# Reading a nanobody's interface with RelE

An aspartate on a strand, with two more acidic residues in the loop just beyond it, marks this site on the addiction module toxin RelE from Actinomycetes. The binder is a nanobody, with each chain numbered sequentially. All structures and binding effects here are computed rather than measured, so they may be mistaken.

Target sequence: MVTRKLKPAKVLQLARKAAREHGASIEEDPARGKGSHRLFHVRDRETGDHLASFTLTGHQRELSWMVLRSIETQLASIFGEKWMEEK

Starting nanobody: QVQLQESGGGLVQAGDSLRLSCAASGRTSDFRSMGWFRQAPGKEREFVAGIRLINGGTHYADFVKGRFTISRDNVKNTVYLQMNSLKPEDTAVYYCAAGRLISLRLKVETIDYWGQGTQVTVSS

Computed backbone of the complex, before any changes:
């Protein structure tokens, strides 16, 4: 479980690391982002199949615990429950 | 410890069907994919079929598309390979495979767990 506040850029860094470990990729969808929110898709790296989507704000401030827990939970079926924790 | 146990192999005639099963036991929470590989005498182990555990997506090697179907039992951590229209060239030891990768194009070098294999022999 996430144990400290993280900035959007760090969340994306951790997500990309987890994606590589599981044979997935992360693709930003700039056409479907809204306002300051950026939309990302998690895909099977080999087939391109869509697995999940999530959003991050474009700001540099730390995300709230509620937002962090939501993203962590949303992607846990792909990345494992502790993917936001540094090793 | 993780164990994968195959069953359902045997000797059949060309044109027959077989259903292989692979039961997974132990610590399986890390599995993201399962699949089947096969190895004929003197040949390298090759991919047959894979299934993504989170959504049931499937992928097949080109040589088996249309004849084999991979499926899973959502309750029992068991995957199946239904093999129809068997040919003598399908003769091989069939291995269950499982791993942490979500990708359906499973490769021998990326598999975390193997079963011990079940022999399928198809006579002409």
């Amino acid at each position: 479980m996430v144990t400290r506040k993280l900035k959007p850029a760090k969340v994306l860094q951790l997500a990309r690391k987890a994606a590589r470990e599981h044979g997935a990729s992360i693709e930003e969808d700039p056409a479907r982002g809204k306002g300051s929110h950026r939309l990302f898709h998690v895909r099977d790296r080999e087939t391109g199949d869509h697995l999940a989507s999530f959003t991050l704000t474009g700001h540099q401030r730390e995300l709230s615990w509620m937002v962090l827990r939501s993203i962590e939970t949303q992607l846990a079926s792909i990345f494992g429950e502790k993917w936001m924790e540094e090793k | 410890q993780v164990q994968l146990q195959e069953s359902g192999g045997g000797l059949v005639q060309a044109g027959d069907s077989l259903r292989l099963s692979c039961a997974a036991s132990g610590r399986t929470s890390d599995f993201r994919s399962m699949g089947w590989f096969r190895q004929a005498p003197g040949k390298e182990r090759e991919f047959v079929a894979g299934i993504r555990l989170i959504n049931g997506g499937t992928h097949y090697a080109d040589f088996v598309k249309g004849r084999f179907t991979i499926s899973r039992d959502n309750v029992k951590n068991t995957v199946y390979l239904q093999m129809n229209s068997l040919k003598p060239e399908d003769t091989a030891v069939y291995y269950c495979a499982a791993g942490r990768l979500i990708s359906l194009r499973l490769k021998v070098e990326t598999i975390d767990y193997w079963g011990q294999g079940t022999q399928v022999t198809v006579s002409s």

That aspartate is RelE's D44, and its acidic neighbours are E46 and D49. The site also includes L51 on a strand and H22, S77 and I78 on helices. Every swap is in the nanobody, and each mutant is built on and compared with the baseline, the best design so far.

## 1. R32H

Q: R32 in CDR1 hydrogen-bonds to the backbone of RelE's S77 and I78 and rests against I78. What does R32H do?

A: It is predicted to impair binding, and the mutant finds no reliable pose. Histidine is probably too short to reach the backbone as arginine does.

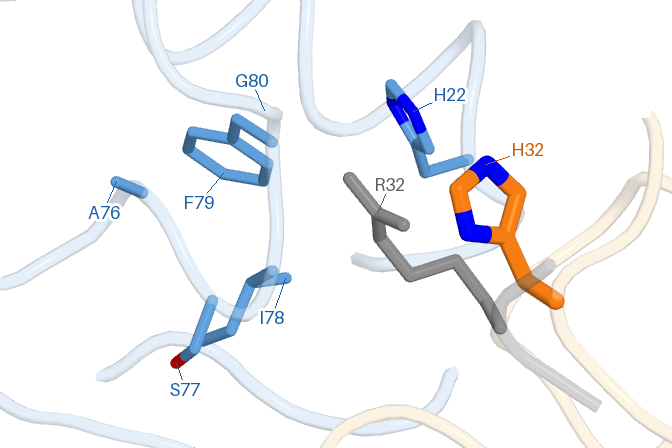
R32H beside RelE's S77 and I78, with the old side chain gray, the new one orange and target residues blue. Each close-up shows one of several predicted models, with close polar atoms joined by dashes; some don't hold up in repeat predictions, and the text doesn't count them.

## 2. R100S

Q: R100 in CDR3 makes a backbone hydrogen bond to RelE's H22. How does R100S fare?

A: It ranks about level, so the baseline stays. Serine keeps the bond, which needs no particular side chain. Elsewhere, R32 gains contact with RelE's S77, and S103 shifts from the target's E46 to G23.

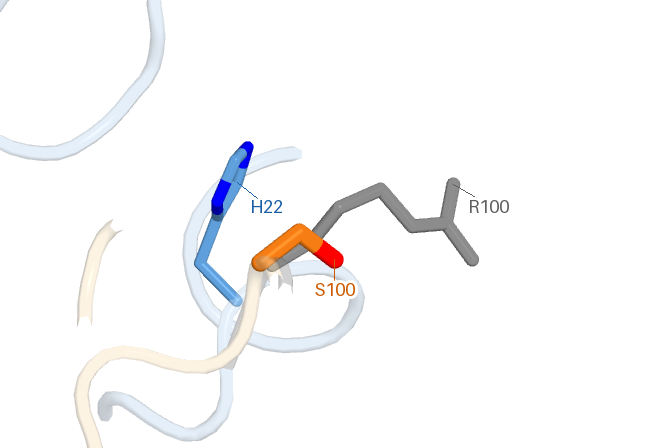
R100S with RelE's H22.

## 3. S103Y

Q: S103 in CDR3 lies against RelE's E46. What follows from S103Y?

A: The mutant comes out behind in the prediction, with its placement uncertain. A large ring may not fit where serine sits close to the acidic loop.

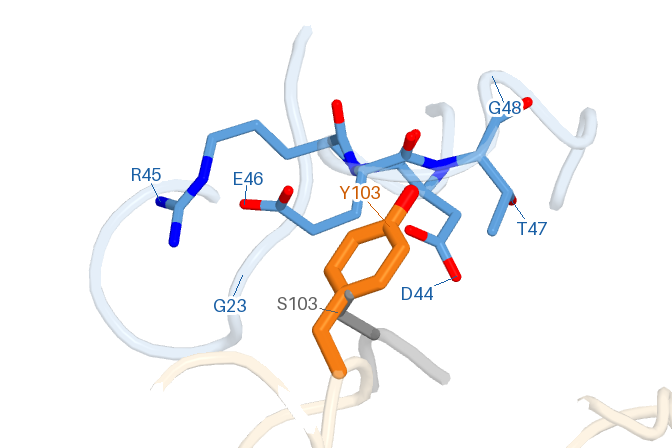
S103Y laid onto the baseline's pose, near RelE's D44, R45 and E46.

## 4. I102Y

Q: I102 in CDR3 shares a backbone-to-backbone hydrogen bond with RelE's H22 and nestles against A24 and L51. What about I102Y?

A: It ranks far worse, and no dependable pose emerges. Tyrosine likely overfills this nonpolar spot, which could also pull the backbone away from H22.

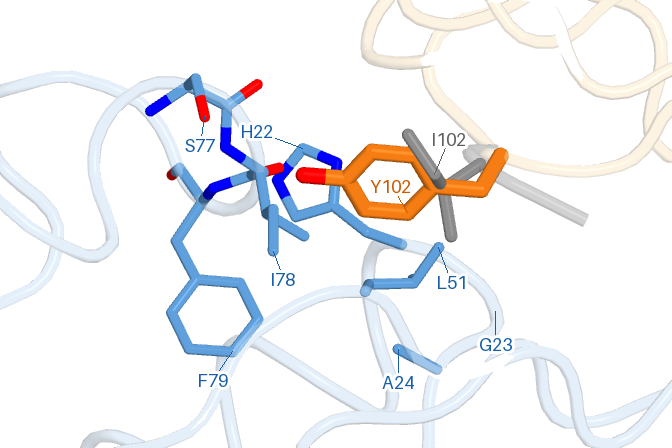
I102Y laid onto the baseline's pose, among RelE's H22, A24 and L51.

## 5. R52Y + I102N

Q: R52 in CDR2 forms salt bridges with RelE's D44 and D49 and leans on L51, while I102 meets the target's H22, A24 and L51. How does R52Y + I102N compare?

A: Binding is predicted to weaken, and the pose is uncertain. Tyrosine cannot form the salt bridges, and asparagine brings a polar group to a nonpolar surface. Either could be responsible.

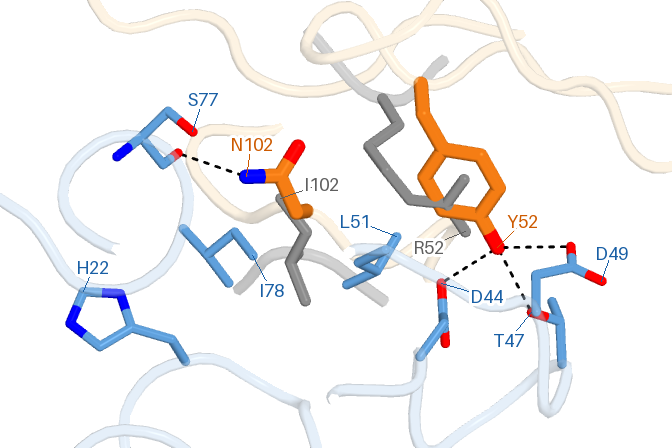
R52Y + I102N with RelE's H22, D44, D49 and L51.

## 6. R52N + L104K

Q: R52 pairs with RelE's D44 and D49, and L104 in CDR3 bonds to D44 through its backbone. What comes of R52N + L104K?

A: The mutant falls far behind in the prediction, without a settled pose. A positive charge at 104 apparently cannot stand in for the one at 52, though the lysine may do harm of its own.

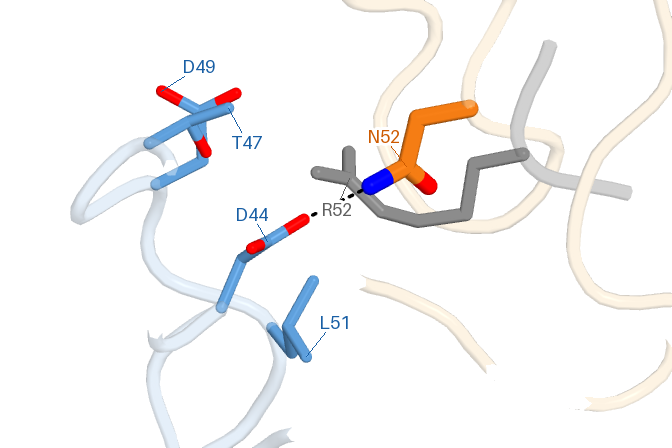
R52N with RelE's D44, D49 and L51.

## 7. I54F

Q: I54 in CDR2 sits against RelE's S77 and I78. What does I54F bring?

A: The modelled interface improves, and this mutant becomes the baseline. F54 keeps those contacts and also reaches the target's L51, so the broader ring plausibly covers more nonpolar surface. The binder's H59 now meets T47, while S103 leaves E46.

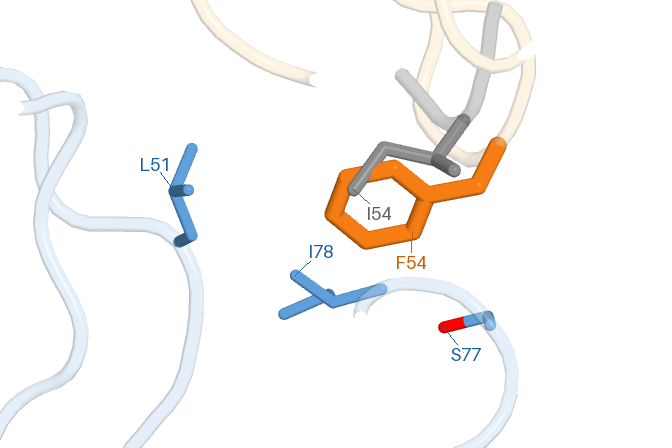
I54F with RelE's L51, S77 and I78.

## 8. G56D + S103Y

Q: G56 in CDR2 has no lasting contact with RelE, while S103 now touches the target's G23 and hydrogen-bonds to D44. Where does G56D + S103Y land?

A: It ranks far worse and cannot be placed reliably. S103Y was already unfavorable alone. Aspartate may add to the cost by stiffening CDR2 or bringing negative charge toward an acidic site.

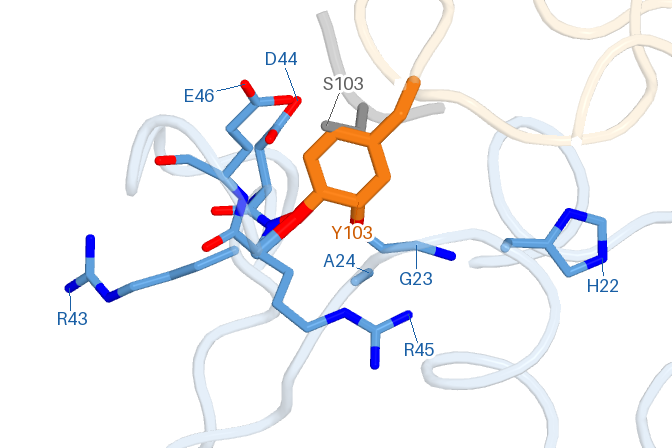
S103Y with RelE's G23, D44 and E46.

## 9. F54L + R105F

Q: F54 covers RelE's L51, S77 and I78, and R105 in CDR3 lies against E46. What is the effect of F54L + R105F?

A: The pair is predicted to impair binding, leaving the pose in doubt. Leucine offers less surface than the ring, and phenylalanine removes a positive charge beside a glutamate. Their effects cannot be separated here.

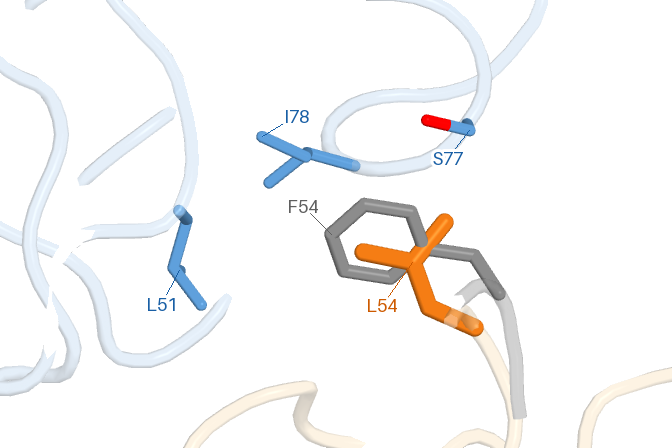
F54L with RelE's L51, S77 and I78.

## 10. R100S

Q: In the baseline carrying F54, R100 only grazes RelE's H22. What does R100S do here?

A: The prediction is essentially unchanged, and the swap is not kept. Serine brushes H22 just as lightly, suggesting that the arginine side chain contributes little.

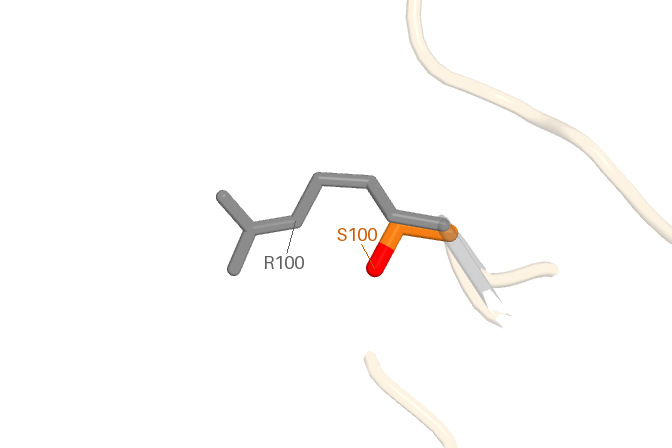
R100S, with no target residue close enough to be drawn.

## 11. F54V + R105N

Q: F54 spans RelE's L51, S77 and I78, and R105 adjoins E46. How does F54V + R105N turn out?

A: The modelled interface deteriorates. V54 retains only S77, and N105 hardly reaches E46. Both side chains are shorter, and either loss of contact could explain the result.

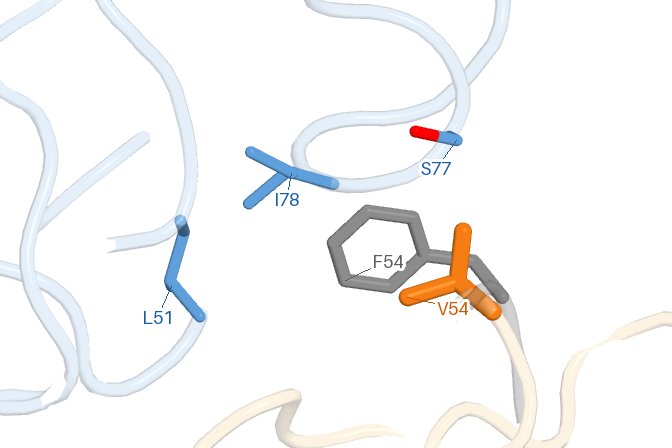
F54V with RelE's L51, S77 and I78.

## 12. R32N + F54S

Q: R32 hydrogen-bonds to the backbone of RelE's S77, which F54 also touches along with L51 and I78. What happens with R32N + F54S?

A: Predicted binding weakens greatly, and no trustworthy pose remains. Shortening both residues probably loosens the hold on this helix from two sides, though their shares are unknown.

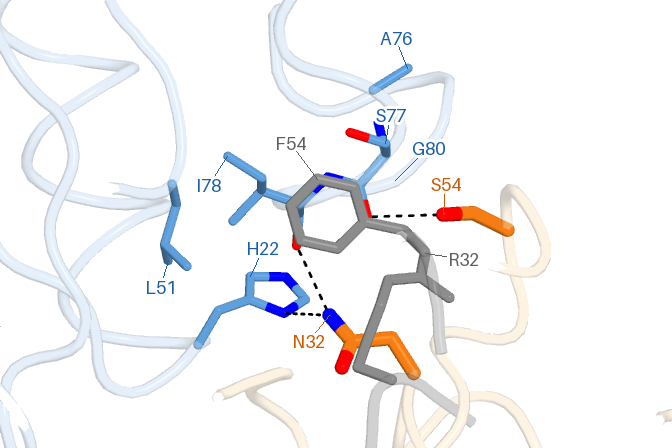
R32N + F54S with RelE's L51, S77 and I78.

## 13. F54E + L104F

Q: F54 rests on RelE's L51, S77 and I78, while the backbone of L104 bonds to D44. How does F54E + L104F rank?

A: It ranks far worse, with no convincing pose. Glutamate puts a charge against nonpolar residues near an acidic patch, and the ring at 104 may crowd D44. Either or both could be at fault.

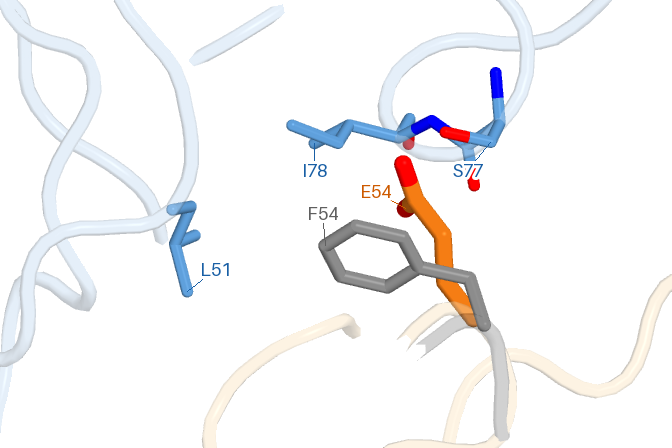
F54E laid onto the baseline's pose, near RelE's L51, S77 and I78.

## 14. I102V + L104N

Q: I102 bonds to the backbone of RelE's H22 and now touches L51 and I78, while L104 makes its backbone bond to D44. What results from I102V + L104N?

A: The mutant comes out far ahead in the prediction and is the new baseline. V102 keeps the H22 bond and lies against D44 and L51, while N104 only skims D44 and T47. The binder's S103 regains E46, and H59 loses T47.

These contacts do not explain so large a gain. Valine may fit more easily, or asparagine may suit the polar surroundings, but neither swap is tested alone.

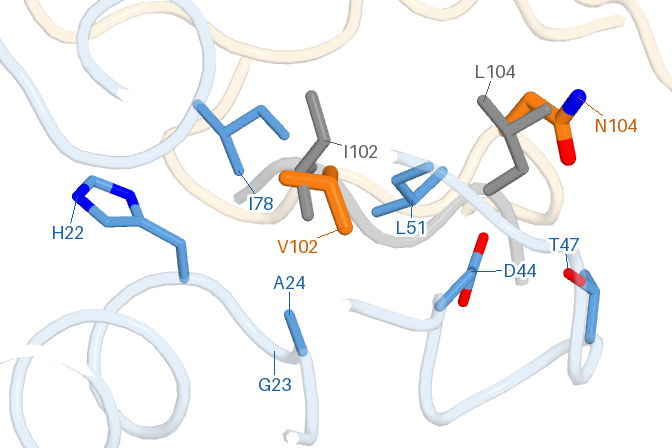
I102V + L104N with RelE's H22, D44, T47 and L51.

## 15. F54Y + V102T

Q: F54 and V102 both touch RelE's L51, with F54 also on S77 and I78 and V102 on H22 and D44. What does F54Y + V102T do?

A: The modelled interface deteriorates sharply, and the pose becomes unreliable. Each swap roughly preserves shape but introduces a hydroxyl. Burying a polar group near L51 may be costly, at one position or both.

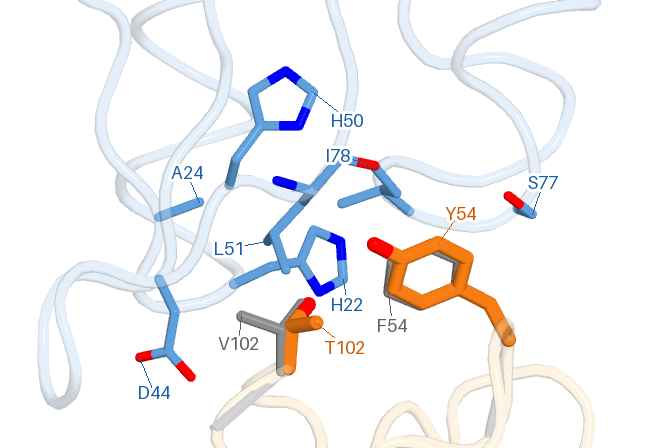
F54Y + V102T laid onto the baseline's pose, near RelE's H22, L51 and I78.

## 16. R100S

Q: With V102 and N104 in place, R100 again makes a backbone hydrogen bond to RelE's H22. How does R100S compare now?

A: The ranking hardly moves, and the baseline stands. S100 preserves the bond, as expected for a main-chain contact. The binder's R105 slips off E46 at no evident cost.

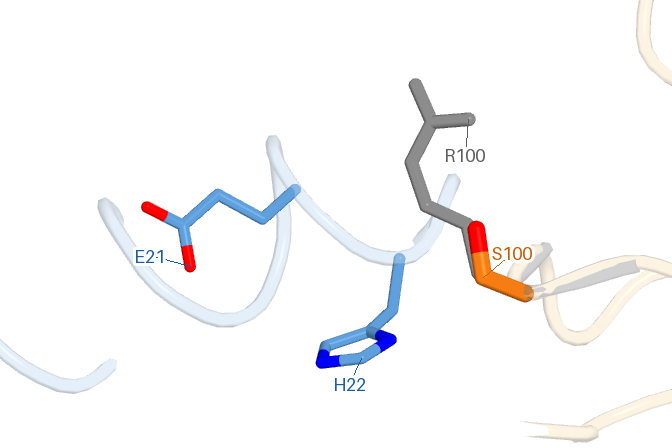
R100S with RelE's E21 and H22.

## 17. L101S

Q: L101 in CDR3 lies against RelE's H22. What follows from L101S?

A: It is predicted to strengthen binding and is carried into the baseline. S101 makes only glancing contact with H22 and G23, but V102 gains the target's I78 and N104 makes a backbone bond to D44. Removing bulk may let the rest of the loop settle closer.

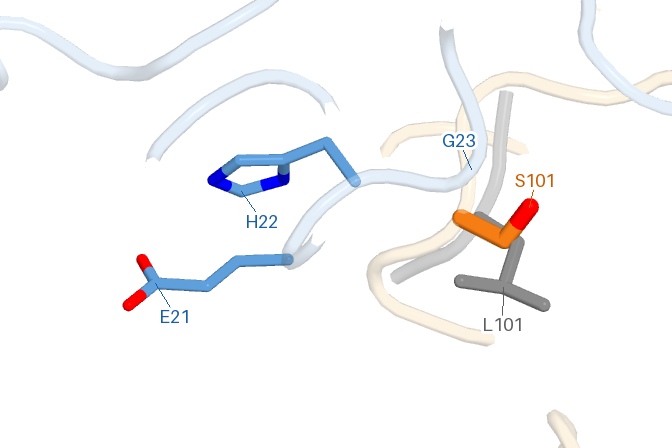
L101S with RelE's E21, H22 and G23.

## 18. S103R

Q: S103 hydrogen-bonds to RelE's D44 and touches E46. What does S103R do beside these acidic residues?

A: It ranks far worse. R103 contacts G23, D44 and E46, but loses the hydrogen bond and comes close to the like charge of the target's R45. The binder's K107 also loses E46. Repulsion may contribute, and the tyrosine result suggests that bulk itself is a problem.

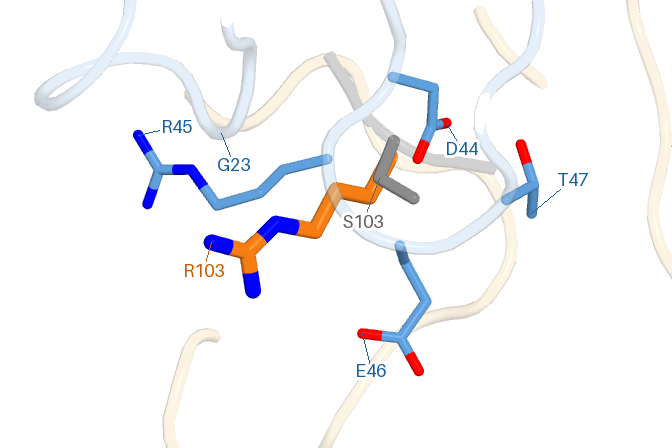
S103R with RelE's G23, D44, R45 and E46.

## 19. R100G

Q: R100 bonds to RelE's H22 through its backbone. What happens when R100G removes the side chain?

A: The prediction stays about even, so R100 remains. Glycine makes the same bond, further evidence that the main chain does the work here.

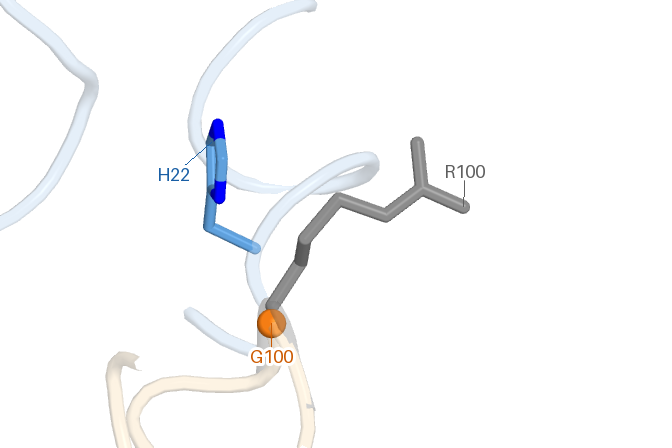
R100G with RelE's H22.

## The resulting design

The best design is mutant 17, carrying I54F + L101S + I102V + L104N. It ranks far better than the start, and its interface is predicted with confidence.

Final nanobody: QVQLQESGGGLVQAGDSLRLSCAASGRTSDFRSMGWFRQAPGKEREFVAGIRLFNGGTHYADFVKGRFTISRDNVKNTVYLQMNSLKPEDTAVYYCAAGRSVSNRLKVETIDYWGQGTQVTVSS

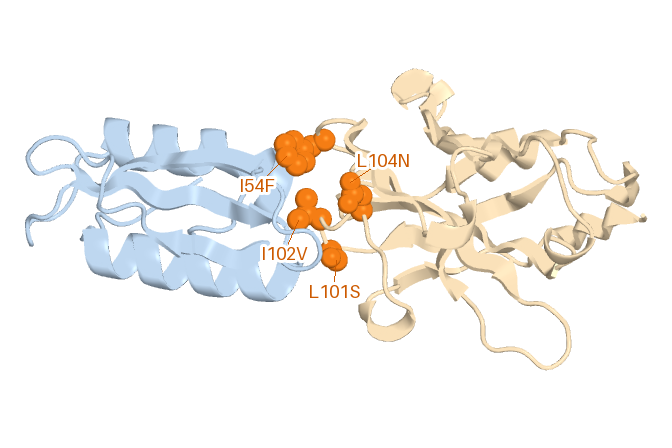
The whole final complex, with RelE pale blue, the nanobody pale orange and side chains that differ from the start as orange spheres.

## What this target wants

Around RelE's L51 and I78, the predictions favor nonpolar side chains of fitting size: phenylalanine at binder position 54 and a compact residue such as valine at 102. Tyrosine at 102 fares badly, as does every mutant with a polar residue at either position, although the others all carry two swaps.

They also favor arginine at 32, reaching the backbone of the target's S77 and I78, and at 52, pairing with D44 and D49, though 52 is changed only in double mutants. The binder's R105 lies against E46, and K107 forms a salt bridge with it.

Along CDR3, the modelled interface relies on backbone bonds from 100 and 102 to RelE's H22 and from 104 to D44. Position 100 accepts arginine, serine or glycine. The predictions favor serine at 101 and 103, and asparagine at 104 in company with V102. They argue against bulk at 102 and 103, including arginine at 103, where the acidic patch has the target's own R45 close by.